Interviewer: An arginine stands among the aromatic side chains of this site on a polyketide cyclase from Aeromicrobium. The binder is a nanobody, numbered sequentially along its chain.

The target sequence: MGQPPLESTTRISATPDEVWAAVSDVKAMPRRSPELVGMWLFGKPKVGRRGINLNRRKGFVWPTFSRVVQWKPPANDNGRGVFRFHVWPTNVDWSYEIEPADGGTRLTERRTALPNPSPSVRWTARLALGGADAHDAELCDGMDRTLAAIKSEIENVAQR

The starting nanobody: QVQLVETGGGLVQPGGSLRLSCAASGFIFNAPLIGWARQVPGKGLEWVSYILLQDIIVYQDSVKGRFTISRDNAKSTVYLQMNSLKPEDTAVYYCATFEDDEETGGFRLSWGQGTQVTVSS

A model of the two together, with the target as the first chain:
């Protein structure tokens, strides 16, 4: 059985479509996430699209690899949206979940560790010492700051 | 599956230089990552330098300015030029690549046997 999910939630004074435009722009994520240096998809986003992330912590820079596993714009589901991707070698899912809420949009960032990684996955995770062994409190703080950055970016543009 | 063979390790004095080579049995031109990791005694494995997406070059902070990664696609070979070597660079150096794993839809790490680099007076 894997670890319980980590999550952070914020309310944004913007439409679900505006929130989706921000969170689905993966190239913008490095300015929002404290330990993310780069994030790229190998083409247009869709389920199955693969990508690469470049991470930095404590003097180390390391790659992780991703595959989009859910891509559900809120325009297609009454304002509810999901962008989810799986990450190697850590064997975790990251997701951004959008719901309409009174006066705006609720955005949730979630990290779900998957159980029973293969021996090669566990061995490979040792190559990414900072990423695989990050303390839950540091992860939650980083997630809160990511959502705060996204919220600030969206709400500053909406007021202009 | 790509097979990787590292050569070029050896014993060298501090301040010296070595050039590591990694011969690949397959075509590595399109690999999303190809590069070098090292097993440092007492510390485990760490990435040293690698090429992402065919043209983004990354170095660990402690080797920037001293190490240079390069490749020759025609020879399916990746190189690591190591200058101004320090005792803390002593490690087994592995060439590594990530490949698509069609069975899982994810990625598979492949690496060679490694080559020993020892920096000592």
């Amino acid at each position: 059985m894997g670890q319980p999910p980590l999550e952070s939630t914020t309310r944004i004074s913007a439409t679900p479509d505006e929130v989706w435009a921000a969170v689905s722009d993966v190239k913008a994520m490095p300015r929002r996430s404290p330990e993310l240096v780069g994030m790229w998809l190998f083409g247009k986003p869709k389920v199955g699209r693969r990508g690469i992330n470049l991470n930095r912590r404590k003097g180390f820079v390391w790659p992780t690899f991703s595959r989009v596993v859910q891509w559900k714009p809120p325009a297609n589901d009454n304002g509810r949206g999901v962008f989810r991707f799986h990450v190697w070698p850590t064997n975790v899912d990251w997701s951004y979940e959008i719901e309409p809420a009174d006066g705006g949009t609720r955005l949730t960032e979630r990290r779900t560790a998957l159980p029973n990684p293969s021996p090669s996955v566990r061995w490979t995770a040792r190559l990414a010492l900072g990423g695989a062994d990050a303390h839950d409190a540091e992860l939650c703080d980083g997630m809160d700051r990511t959502l705060a950055a996204i919220k600030s970016e969206i709400e500053n543009v909406a007021q202009r | 599956q790509v097979q990787l063979v590292e050569t070029g390790g050896g014993l060298v004095q501090p301040g010296g230089s070595l050039r590591l080579s990694c011969a690949a049995s397959g075509f590595i031109f399109n690999a999303p990552l190809i590069g070098w990791a090292r097993q440092v005694p007492g510390k485990g494995l760490e990435w040293v330098s690698y090429i992402l997406l065919q043209d983004i070059i990354v170095y660990q902070d402690s080797v920037k300015g001293r190490f240079t990664i390069s490749r020759d696609n025609a020879k399916s070979t990746v190189y690591l030029q190591m200058n101004s070597l320090k005792p803390e660079d002593t490690a087994v150096y592995y060439c590594a690549t990530f490949e698509d794993d069609e069975e899982t839809g994810g990625f598979r790490l492949s690496w060679g046997q490694g080559t020993q680099v020892t920096v000592s007076s």

How does it sit?

Designer: Its CDR3 reaches that arginine, the target's R50. CDR1 and CDR2 cover hydrophobic strand and loop residues, and the framework leans on the target's helical W123 and L127. All structures and outcomes here are computed predictions, with no binding measured.

Interviewer: The first trial changes the binder's L to F at position 33 and E to D at position 102. What happens?

Designer: It scores above the start and becomes the current lead. In CDR1, F33 meets the target's P63 and F65, as leucine does, perhaps with a broader face against those rings. Position 102 has no stable contact either way, though neither edit is tested alone.

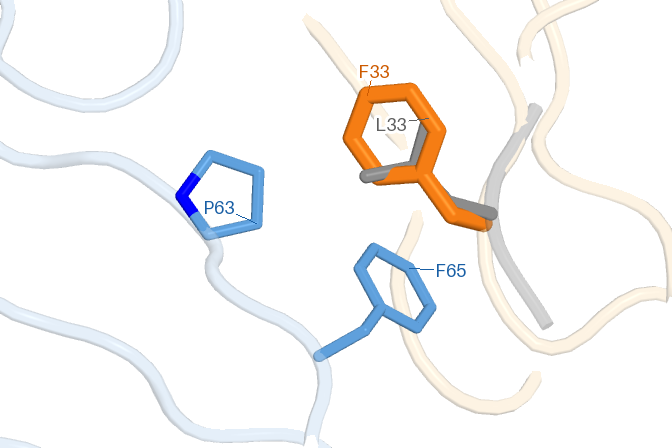
L to F at position 33 by target P63 and F65, with the old side chain gray, the new orange and target residues blue. In every panel, a dashed line is a polar contact in that particular model; only those that persist from model to model count as bonds in the text.

Interviewer: What about L to F at position 53 and T to G at position 104?

Designer: That scores below the current lead. In CDR2, F53 keeps leucine's target partners, W40, F42 and I52, while position 104 stays unengaged. Elsewhere the binder's F107 gains target R67 and its L109 loses target T124, leaving no clear explanation.

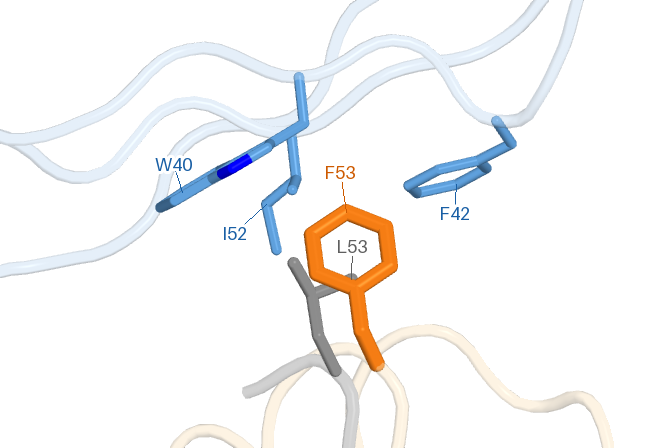
L to F at position 53, with target W40, F42 and I52.

Interviewer: And P to A at position 32 with T to I at position 104?

Designer: The modelled interaction gets weaker. Alanine still touches target F42, and I104 finds no lasting partner. The binder's G105 loses a backbone hydrogen bond to target R50, so CDR3 may shift.

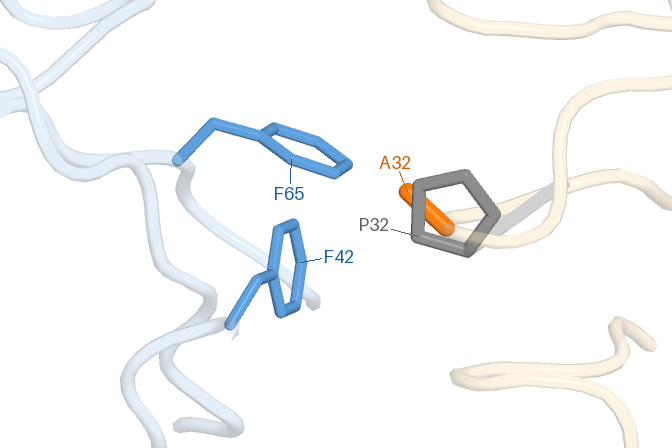
P to A at position 32, with target F42 and F65.

Interviewer: Suppose we change Y to T at position 50 and D to Y at position 100?

Designer: That is predicted to impair binding greatly, and the nanobody cannot be placed reliably. In the current lead, its Y50 lies against target L54 and P63 and hydrogen-bonds to the V61 backbone, while D100 meets target R50. Lost reach or lost charge could be responsible.

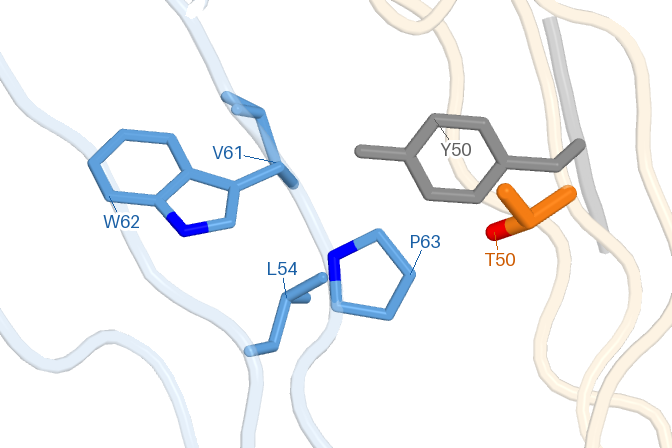
Y to T at position 50, with target L54, V61 and P63.

Interviewer: How about F to L at position 33, L to F at position 52 and F to W at position 98?

Designer: The combination is computed to be unfavorable. The binder's F52 adds target W40, but L33 loses target F65, and W98 in CDR3 loses target W88. Those lost aromatic contacts may outweigh the gain.

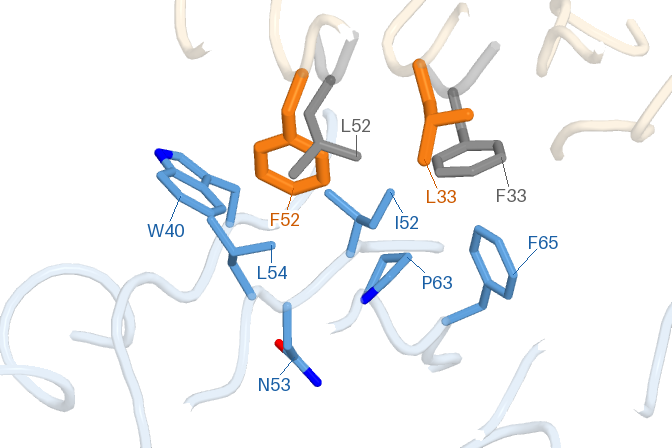
L to F at position 52 and F to L at position 33, with target W40, I52, L54, P63 and F65.

Interviewer: Take L to Y at position 52, L to F at position 53 and I to M at position 56.

Designer: These score far below the current lead. Y52 reaches target W40, but F53 loses target I52 and M56 leaves W40. The binder's V58 also parts from target L54, and G105 loses its bond to R50. Two added rings may crowd CDR2.

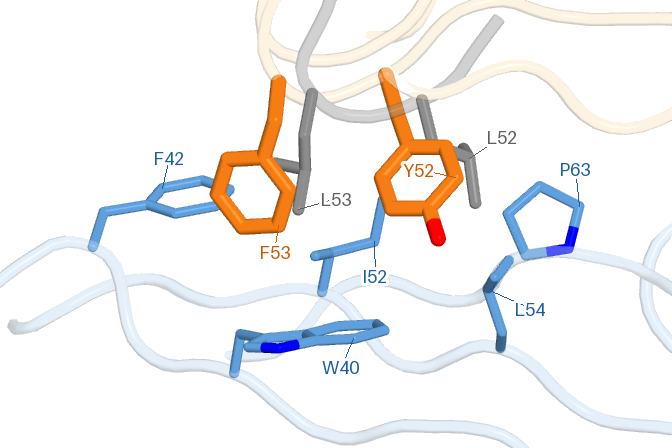
L to Y at position 52 and L to F at position 53, with target W40, F42, I52 and L54.

Interviewer: What comes of F to S at position 29, P to V at position 32 and L to I at position 52?

Designer: They are predicted to improve binding, and all carry into the current lead. The binder's I52 adds target W40 while keeping target I52 and L54, V32 stays on F42, and position 29 has no firm contact. CDR3 also trades some contacts. Compact branched side chains may suit this surface, but the credit cannot be divided.

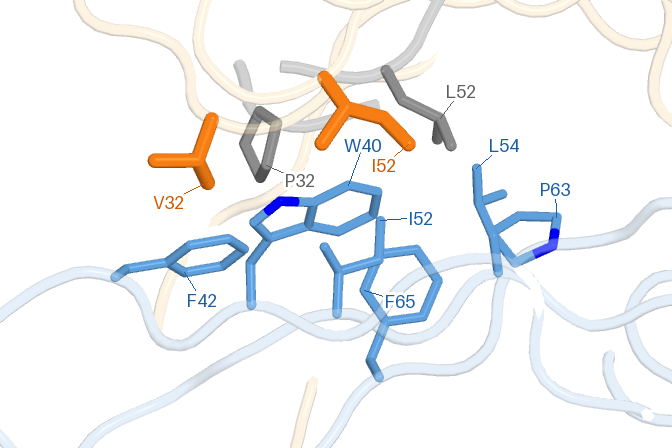
L to I at position 52 and P to V at position 32, with target W40, F42, I52 and L54.

Interviewer: And G to L at position 106 with F to Y at position 107?

Designer: The modelled interaction gets much weaker. L106 touches target W88 but gives up glycine's backbone hydrogen bond to R50. F107 nestles among target R50, F65, S66, R67, H86 and W88, whereas tyrosine loses S66, R67 and H86. The hydroxyl may fit poorly, or the loop may need glycine's flexibility.

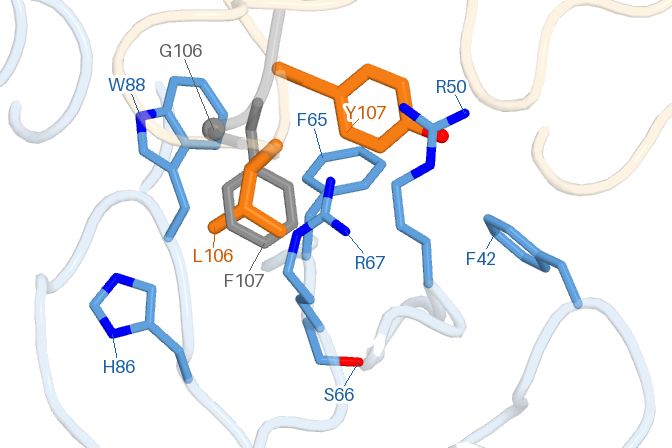
F to Y at position 107 and G to L at position 106, with target R50, F65, R67 and W88.

Interviewer: Consider D to V at position 101, F to L at position 107 and L to W at position 109.

Designer: That scores below the current lead. L107 retains only target W88, and W109 keeps F65 but loses W88. Position 101 just grazes target R50 either way. Leucine probably cannot fill the space the ring occupies at 107.

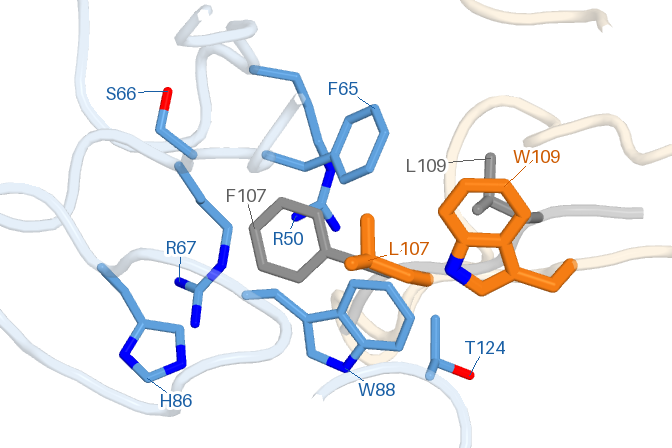
F to L at position 107 and L to W at position 109, with target R50, F65 and W88.

Interviewer: What about D to R at position 100 and D to L at position 101?

Designer: This is computed to be highly unfavorable, with no dependable placement of the binder. D100 forms a salt bridge with target R50, which D101 only brushes. Removing both acids and adding a positive charge plausibly turns attraction into repulsion.

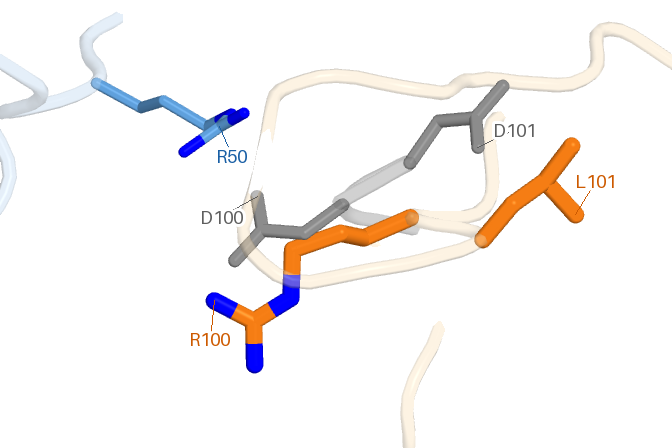
D to R at position 100 and D to L at position 101, with target R50.

Interviewer: How do F to Y at position 98, G to N at position 106 and L to T at position 109 fare?

Designer: They are predicted to impair binding. Y98 keeps target F65 but loses F42 and R50, while N106 preserves the backbone bond to R50. T109 leaves F65 and hardly reaches W88, suggesting it is too small and polar for those rings.

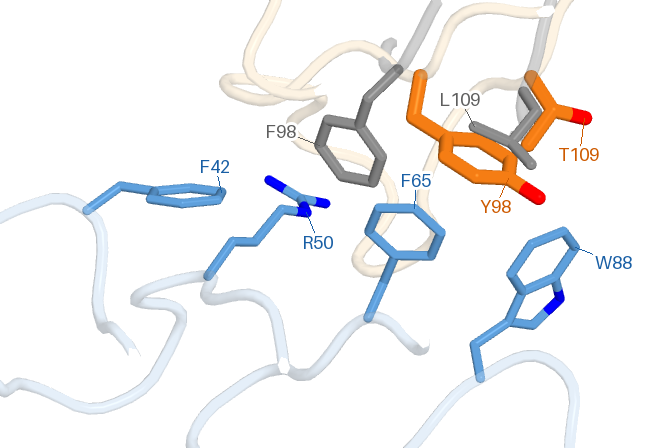
F to Y at position 98 and L to T at position 109, with target F42, R50, F65 and W88.

Interviewer: And A to I at position 31, F to V at position 98 and L to F at position 109?

Designer: The modelled interaction gets stronger, so this becomes the current lead. F109 adds target T124 to F65 and W88, V98 keeps only F65, and position 31 stays unengaged. The binder's D100 now touches target F42 and D102 forms a salt bridge with R50, although G106 loses its bond there. The smaller valine may let CDR3 resettle.

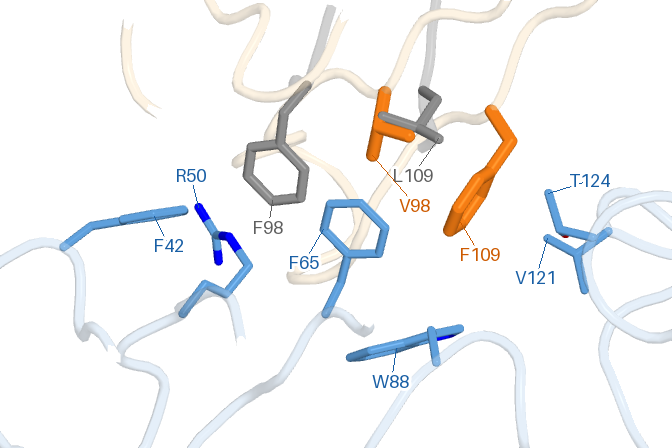
L to F at position 109 and F to V at position 98, with target F65, W88 and T124.

Interviewer: What follows from L to N at position 53 and D to H at position 102?

Designer: The design scores far below the current lead. N53 loses target W40 and I52 and only skims F42, and H102 loses the salt bridge to R50. Hydrophobic packing and charge pairing go together, so either could matter.

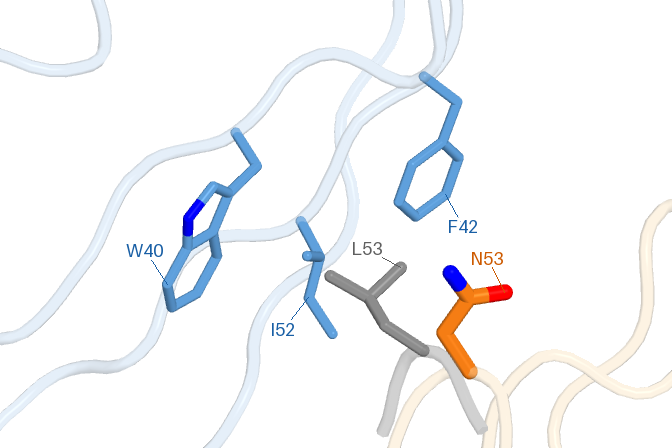
L to N at position 53, with target W40, F42 and I52.

Interviewer: Take G to E at position 105 and F to D at position 107.

Designer: The pair is computed to be unfavorable. D107 gains a salt bridge with target R67 but, of the ring's partners, keeps only W88. E105 loses glycine's backbone bond to R67, and the binder's Y50 loses its bond to target V61. The new charge pair apparently cannot compensate.

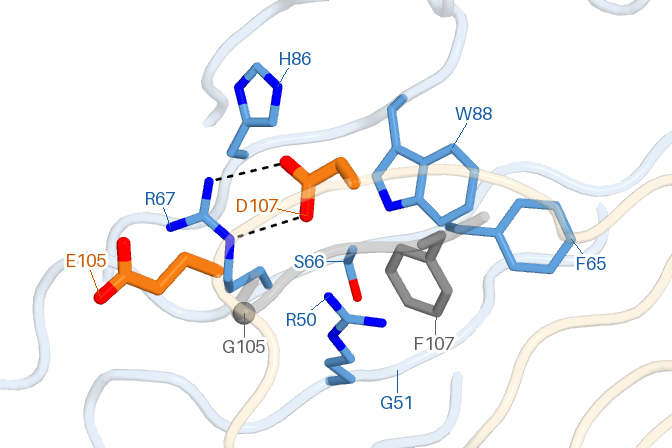
F to D at position 107 and G to E at position 105, with target R50, F65, R67 and W88.

Interviewer: How about D to R at position 102, G to A at position 105 and F to L at position 109?

Designer: A large drop in binding is predicted. R102 puts a like charge near target R50 in place of a salt bridge, A105 loses the backbone bond to R67, and L109 lets go of F65. Each could contribute.

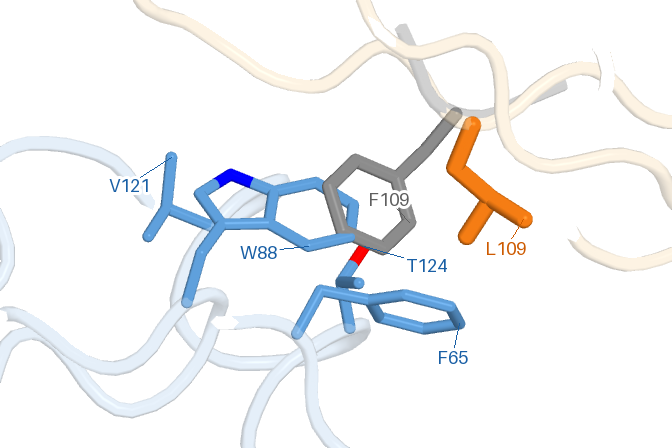
F to L at position 109, with target F65, W88 and T124.

Interviewer: And D to T at position 100, D to Y at position 102 and G to P at position 105?

Designer: The modelled interaction gets far weaker. T100 still touches target F42 and R50, Y102 disengages, and the P105 backbone bonds to both R50 and R67. But both salt bridges vanish, suggesting that neutral contacts substitute poorly. The binder's K64 also nears the like-charged target R56.

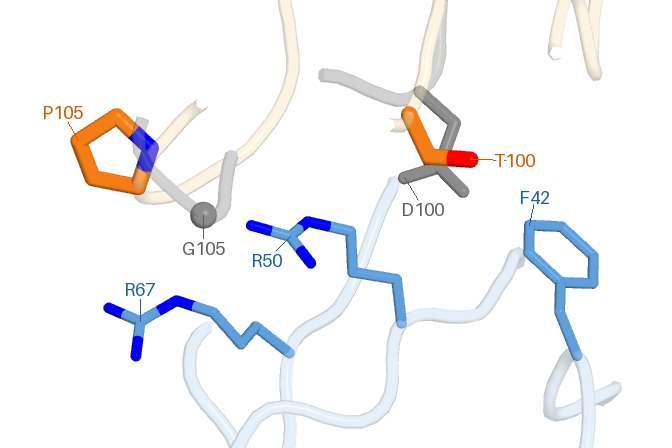
D to T at position 100 and G to P at position 105, with target F42, R50 and R67.

Interviewer: What of F to Y at position 33, L to I at position 53 and D to E at position 101?

Designer: They score far below the current lead. All three keep their target partners, and the binder's D100 loses F42. The contacts do not explain so large a fall.

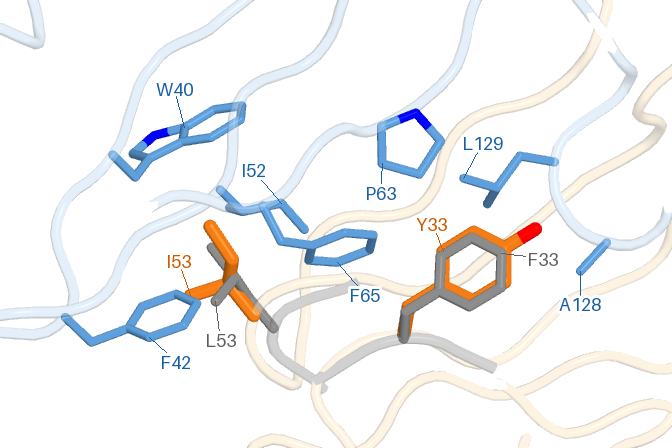
L to I at position 53 and F to Y at position 33, with target W40, F42, I52, P63 and F65.

Interviewer: Which design is best overall?

Designer: The one from the twelfth trial, which scores far above the start with a confidently modelled interface. It carries S29, I31, V32, F33, I52, V98, D102 and F109.

Its sequence: QVQLVETGGGLVQPGGSLRLSCAASGFISNIVFIGWARQVPGKGLEWVSYIILQDIIVYQDSVKGRFTISRDNAKSTVYLQMNSLKPEDTAVYYCATVEDDDETGGFRFSWGQGTQVTVSS

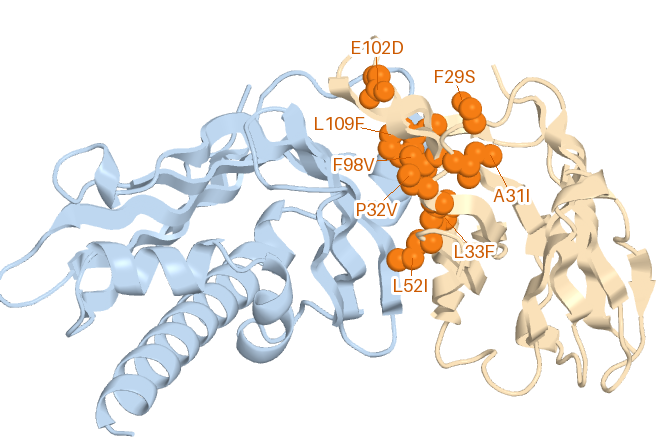
The whole final complex, target pale blue and binder pale orange, with side chains that differ from the start as orange spheres.

Interviewer: So what does this target want from a binder?

Designer: The predictions favor acids at binder positions 100 and 102 facing target R50, glycine at 105 beside R67, and phenylalanines at 107 and 109 against F65 and W88, with a small valine at 98. They favor V32, F33, I52, L53 and I56 over the target's hydrophobic patch from W40 to F65, and Y50 bonding to the V61 backbone. Framework L45, W47 and W111 also pack against the target but are never varied. Since edits come in groups, the cautions are inferences: avoid neutral or positive replacements for those acids, substitutes for F107, and aromatic or polar residues at 53.